User: The site on this TetR/AcrR family transcriptional regulator from Leuconostoc mixes exposed leucines and a tyrosine with charged side chains. How does a 93-residue minibinder cover the greasy parts while satisfying the polar ones?

Target: MTDIRIIKTKQNIENAFVSLLNETNFTSITVNDICKRALTSRSTFYLHYLDKYDLLAQLFDQQVSLFSTIVEKRFNGLILGQLEETVVQFYDELVTRQPVIQALFKLDGSEYNLKQKFETILYDHWLAYLNEKTDVSYKELTAQIGASIVFDTLNWSFVNGVNHEALSFVEDVRKKILTM

Starting binder: DEFRERAKRATKNFAIDILEDEDLDDDNIDENARLLASILNKIIRKRLSSNGDDDDDDEFVDYIKSSLDDFDVFSDDFVSRLTSFLMLFFASQ

Structure prediction before any mutation:
């Protein structure tokens, strides 16, 4: 019971912060702005976060941790001779989180670069997968291309929604290019 | 001790946020912030050394108010809001 109330309170604050990030620059946002949007007190805010920088750091780490988990599921599906459902689930889970992810992507050039972190996670997983293969030329370049394909497909899906035929097409292209 | 440091930092940041709302003189904000840091350190050490005995809540409230009132620089509203925040913070453990 208490944990559910804390989760809802933190979610309200985080949703308000994401909404404000889509409207204005991070530097212009105040704790008071966040609390007004969230319909909560500053007391409640400071129970959970030291300041707006602490809020940003926690939200950033949360998205990185979630993305790592989702990517791991995708690569486990790939290793097991994967079902198309695993790829669809991967993009569906991320598209559901579009408002938070895109708001944080707008902070590129700051110390919190979510886009670069996502690209690195994808690259590392592709490289680990390719290192288990016996006959792959240019493993680092191939891993980078694999990461780029996933990232571009995700951005396309943010705009167009999850489209099963488009995802199947992209998977066919990936298999031809990456010899997987 | 991570909790102690978080309690000090969160309470200080809350207090400064409230002080800035009160249209306080900018020249006094830095002095008041240093004073608050010293007072909050004592208050938080006091609470943590008592191990959260419920019978001590009224005594702790009195300690907070006395500690802030001794300096005669903080409004009654500020003292009340800071006291309420500290009681809420320690109850949320």

Advisor: Every structure and binding verdict here is computed from a model of the interface, and none is measured. The starting binder uses helices 1 and 4. Helix 1 lies against target R42, S43, Y46 and L50 and forms salt bridges to R42 and D54, while helix 4 covers target L47 and its neighbours. Each candidate is compared with the working design, meaning the best so far.

User: What does the binder replacement S67→N do?

Advisor: It scores far below the starting design. Binder S67, in helix 3, has no lasting contact with the target, yet with asparagine the model cannot place the binder reliably. The contacts do not explain this.

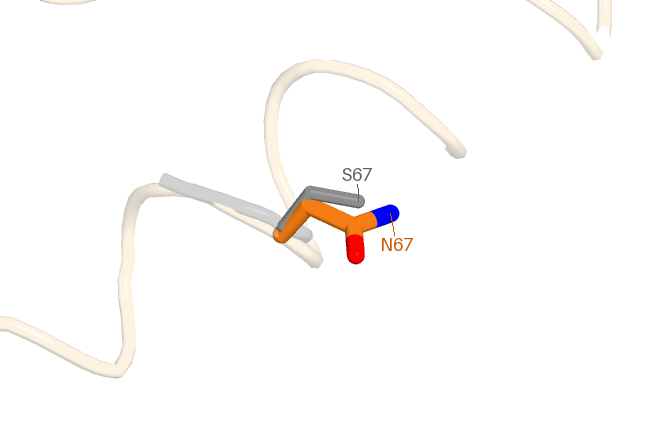
S67→N is overlaid on the earlier pose, old side chain gray and new orange, with no target residue (otherwise blue) near enough to draw. Each close-up shows one of several predicted models, with close polar atoms joined by dashes; the text goes by what most predictions agree on, which may be fewer bonds.

User: And D69→S with V73→P?

Advisor: That candidate is far less likely to bind, by the model. Neither binder D69 in helix 3 nor V73 in the following loop steadily touches the target. Proline might distort the loop, but the replacements cannot be separated.

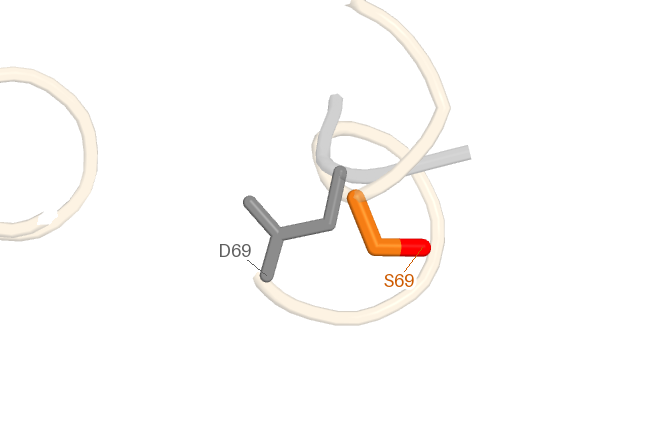
D69→S is overlaid on the earlier pose, with no target residue nearby.

User: What about A10→I with F85→N?

Advisor: The pair scores far below the working design, with no dependable bound arrangement. Binder A10 in helix 1 only grazes target Y46 and L50, whereas F85 in helix 4 rests against target S43, Y46 and L47. Asparagine probably cannot replace that broad nonpolar ring, though crowding by isoleucine could also contribute.

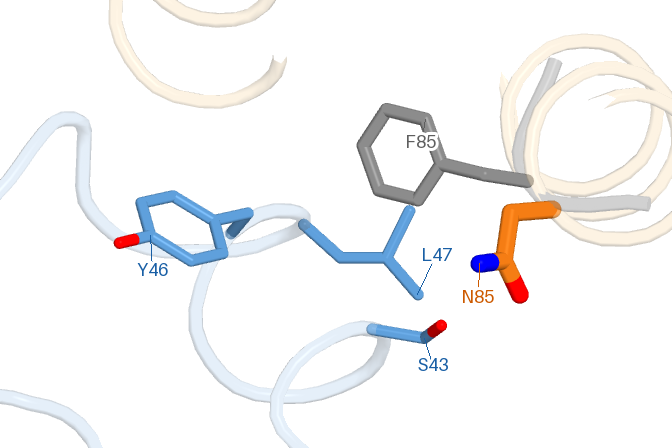
F85→N is overlaid on the earlier pose beside target S43, Y46 and L47.

User: How do R9→I and L88→V fare?

Advisor: By the model, binding becomes much less likely. Binder R9 in helix 1 lies against target L50, and L88 in helix 4 against target L47. The new contacts are uncertain. Both substitutes are shorter and branch near the backbone, so either may lose reach or weaken its helix.

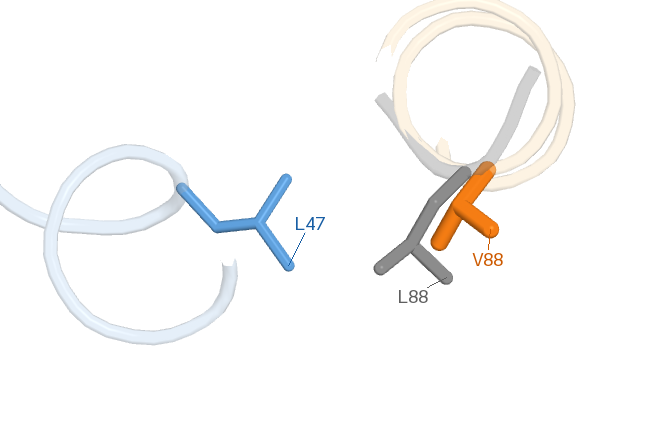
L88→V is overlaid on the earlier pose beside target L47.

User: What happens with D62→A?

Advisor: It scores far below the working design. Binder D62 sits in helix 3 without a persistent target partner, so the contacts offer no reason why alanine leaves the docking uncertain.

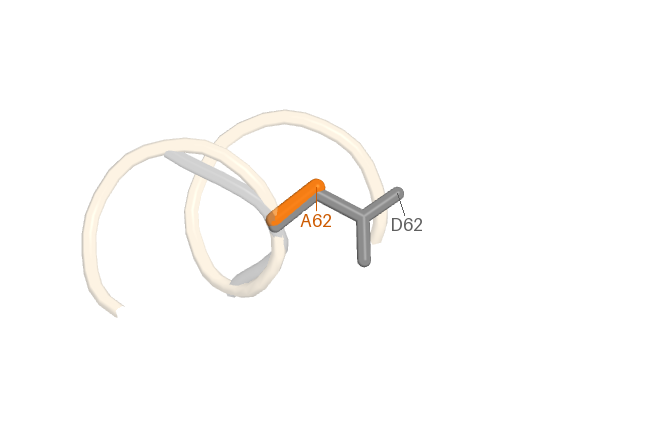
D62→A is overlaid on the earlier pose, with no target residue in range.

User: And F14→S?

Advisor: The model makes this candidate far less likely to bind. Binder F14, in helix 1, spreads its ring over target R42, S43 and Y46. With serine no convincing complex forms, plausibly because such a small polar side chain leaves that surface uncovered.

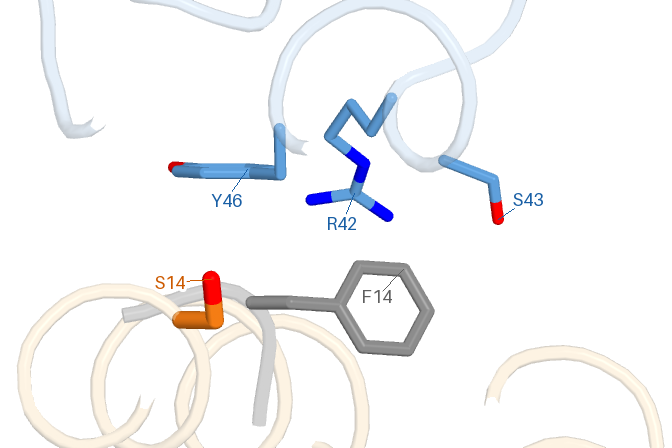
F14→S is overlaid on the earlier pose beside target R42, S43 and Y46.

User: What about F14→Y with F78→I?

Advisor: This scores far below the working design, and its placement is unreliable. Tyrosine keeps the ring that meets target R42, S43 and Y46, but adds a hydroxyl that may not fit. Binder F78 in helix 4 has no regular target contact but might support the fold, so either replacement could be responsible.

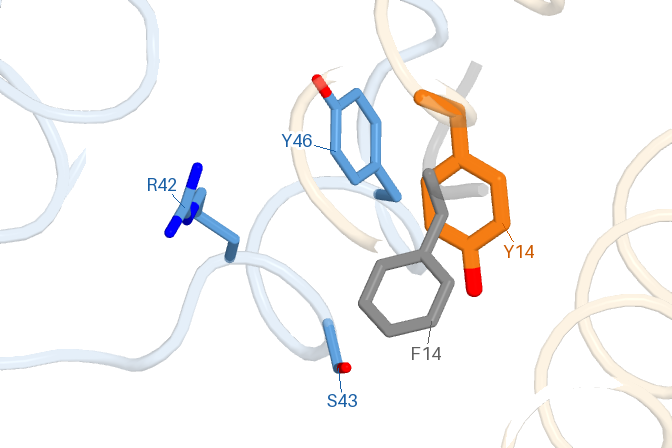
F14→Y is shown with target R42, S43 and Y46.

User: How does F14→N with R81→Y compare?

Advisor: It is much less likely to bind, by the model. Binder R81 in helix 4 sits near target R42, so tyrosine removes a possible repulsion between positive charges. No trustworthy complex emerges, however, and losing the binder's F14 ring may outweigh any relief.

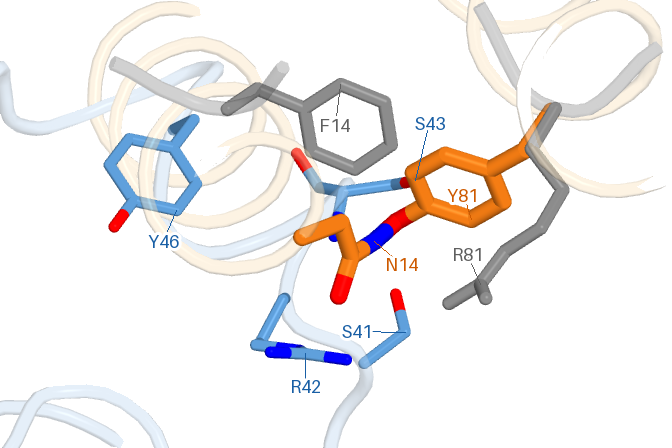
F14→N and R81→Y are overlaid on the earlier pose beside target S41, R42, S43 and Y46.

User: What comes of L48→V with S67→N?

Advisor: Together they score far below the working design. These binder positions, in helices 2 and 3, have no stable target contacts to explain it. S67→N has a similar outcome alone, so the effect of valine remains unknown.

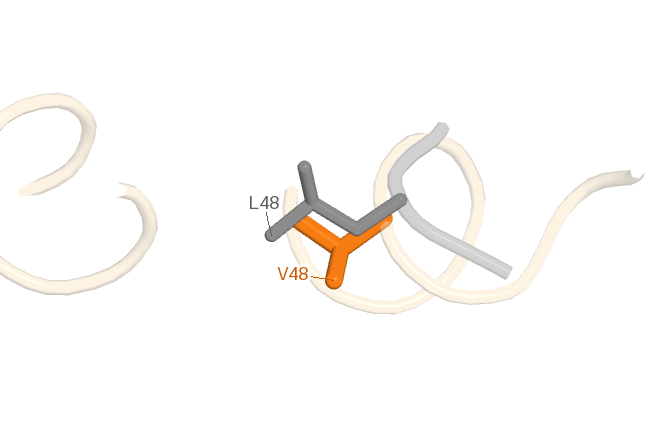
L48→V is overlaid on the earlier pose, with no target residue close by.

User: And R9→H with D17→T?

Advisor: Predicted binding is far less likely, and the binder's position becomes uncertain. Binder D17 in helix 1 nestles against target R42 and Y46, making a salt bridge to the arginine and a hydrogen bond to the tyrosine. Neutral threonine cannot supply that charge pairing. This is a plausible cause, though histidine may also lose the contact of binder R9 with target L50.

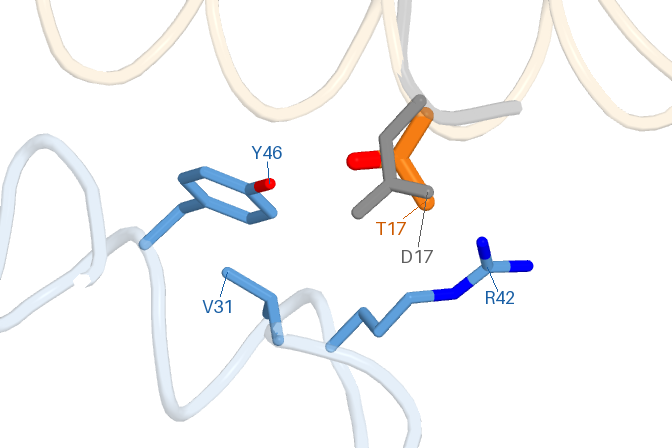
D17→T is overlaid on the earlier pose beside target V31, R42 and Y46.

User: What do A37→K and S38→A do?

Advisor: They score far below the working design, which is still the starting sequence. Neither position in binder helix 2 consistently meets the target. A long, charged lysine might disturb the binder's own packing, but the contacts give no answer.

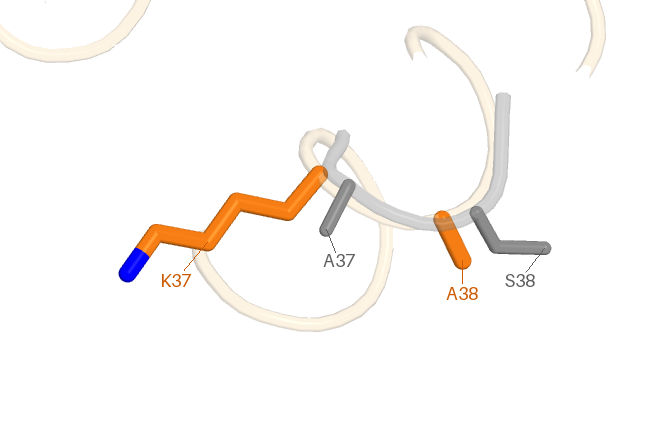
A37→K and S38→A are overlaid on the earlier pose, with no target residue in range.

User: What about L88→E?

Advisor: It scores above the working design and is carried forward. Binder E88 lies against target L47, as leucine does before it. Glutamate's methylene groups can plausibly preserve that packing while its charge faces water. That would fit the idea that valine lacks reach here, although no new contact explains the gain.

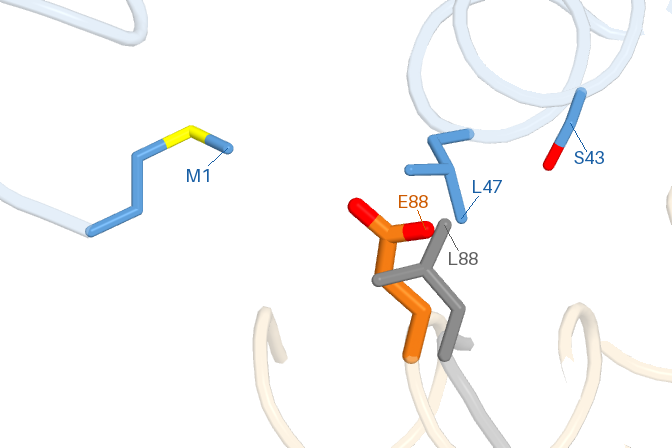
L88→E is shown with target M1, S43 and L47.

User: How do N13→I and S92→M fare on that background?

Advisor: The candidate is far less likely to bind, by the model, and has no settled placement. Binder N13 in helix 1 leans on target Y46 and hydrogen bonds to the backbone of target L50, a bond that isoleucine's side chain cannot make. Binder S92 in helix 4 only brushes target L47, and the larger methionine may have its own cost.

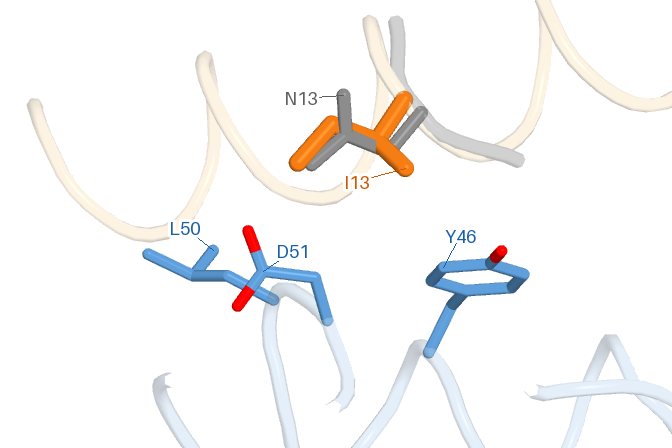
N13→I is overlaid on the earlier pose beside target Y46, L50 and D51.

User: And F14→M with I18→V?

Advisor: That scores far below the working design, leaving the new contacts unclear. Methionine is nonpolar but lacks the flat ring that binder F14 presents to target R42, S43 and Y46. A need for phenylalanine's shape would fit all these replacements at position 14, although binder I18, which skims target R42, also changes here.

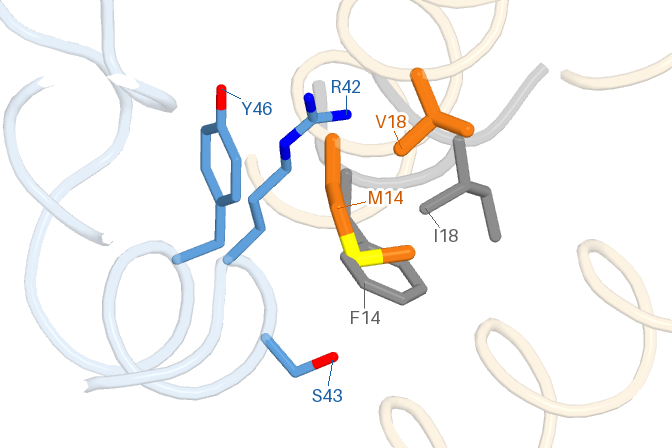
F14→M and I18→V are shown with target R42, S43 and Y46.

User: What does N13→Q do alone?

Advisor: By the model, it makes binding far less likely, with no reliable docking. Glutamine keeps the amide but adds a methylene. The fit against target Y46 and the bond to the target's L50 backbone therefore seem to need asparagine's length as well as its polarity.

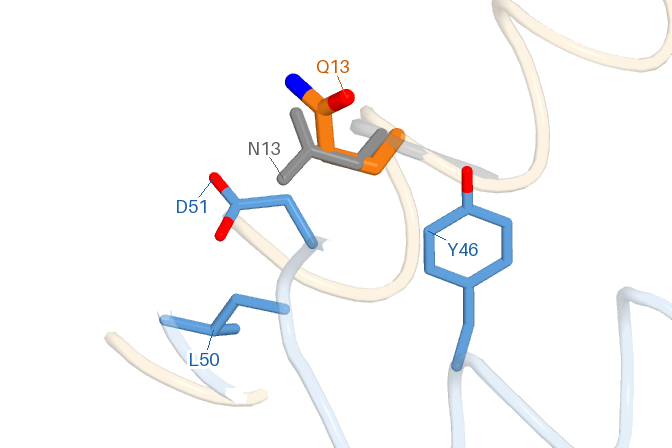
N13→Q is shown with target Y46, L50 and D51.

User: What about D72→P with Q93→H?

Advisor: The pair scores above the working design, and both replacements join E88. At the binder's C-terminus, Q93 hardly reaches target L47, whereas H93 hydrogen bonds to its backbone. Binder loop position 72 has no sustained target contact either way. The new bond may explain the gain, but so may a loop stiffened by proline.

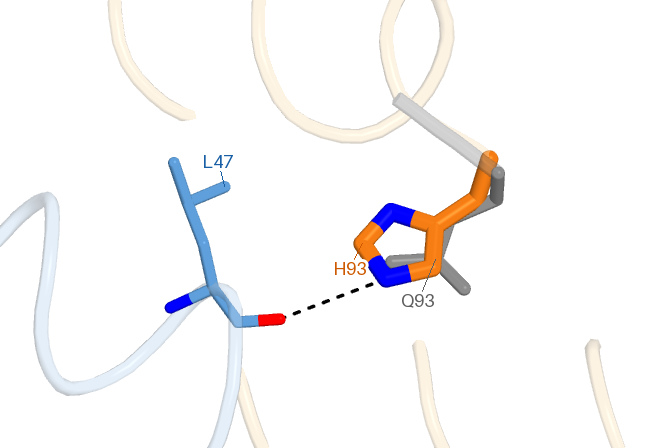
Q93→H is shown with target L47.

User: How does D27→E with F89→Y compare?

Advisor: It is more likely to bind, by the model, and becomes the working design. In helix 4, binder Y89 keeps phenylalanine's contact with target L47, and binder H93 now also presses against that leucine. Binder position 27 in helix 2 has no steady target partner before or after. Fuller coverage of the leucine may help, but neither replacement is tested alone.

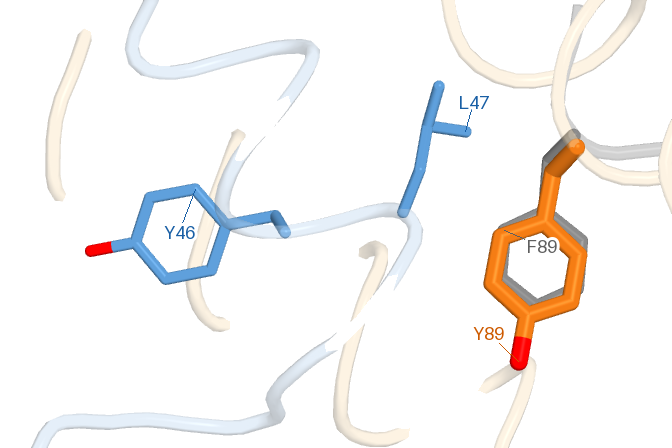
F89→Y is shown with target Y46 and L47.

User: And R9→D with D21→Q?

Advisor: This candidate scores far below the working design and cannot be placed with confidence. In helix 1, binder D21 forms a salt bridge with target R42, which neutral glutamine cannot retain. Short, charged aspartate also seems a poor substitute for binder R9 against target L50. Either loss could matter.

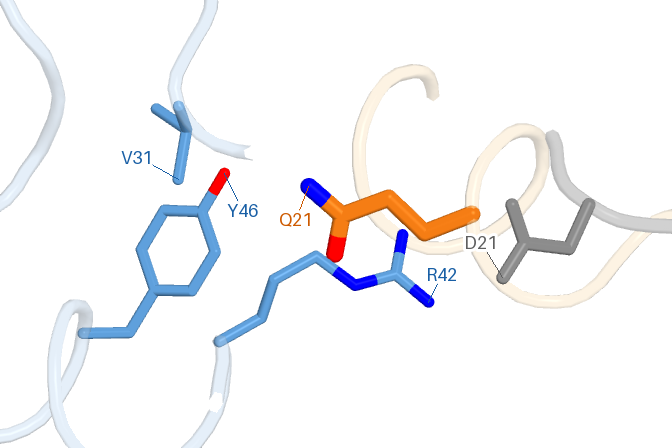
D21→Q is overlaid on the earlier pose beside target V31, R42 and Y46.

User: Which design is best overall?

Advisor: The one carrying D27→E, D72→P, L88→E, F89→Y and Q93→H. It scores far above the start, and its interface is predicted with confidence.

Final binder: DEFRERAKRATKNFAIDILEDEDLDDENIDENARLLASILNKIIRKRLSSNGDDDDDDEFVDYIKSSLDDFPVFSDDFVSRLTSFLMEYFASH

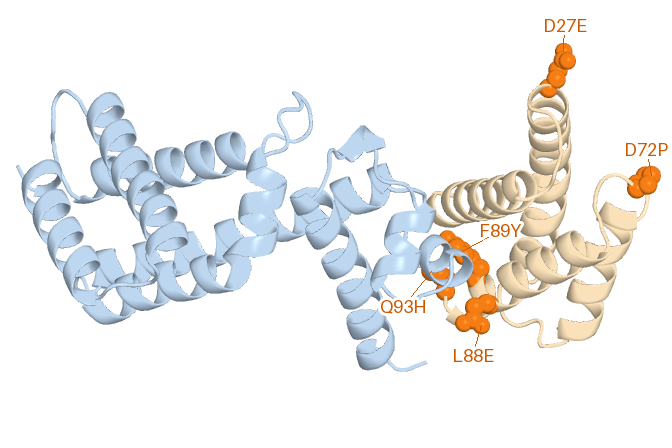
The whole final complex shows the target in pale blue and the binder in pale orange, with side chains that differ from the start as orange spheres.

User: So what does this target want from a binder?

Advisor: The predictions favor nonpolar packing bordered by well-placed polar groups. On binder helix 1, that means phenylalanine at 14 against target R42, S43 and Y46, and asparagine at 13 for the target's L50 backbone. Single replacements support both choices. Acidic side chains at binder 17 and 21 pair with target R42. Binder R6 and R9 cover target L50, and R6 also bonds to target D54 and the H48 backbone, though it is never varied.

Around target L47, the favored binder has aromatic rings at 85 and 89, glutamate at 88, and a histidine at 93 that reaches the target backbone. Of these, only glutamate's benefit is isolated.

The predictions argue against replacing binder F14 or lengthening N13. With less certainty, because the replacements come in pairs, they also disfavor neutralizing binder D17 or D21 and shrinking positions 9, 85 or 88. Positions away from the target need care too, since S67→N and D62→A in binder helix 3 each make predicted binding far less likely.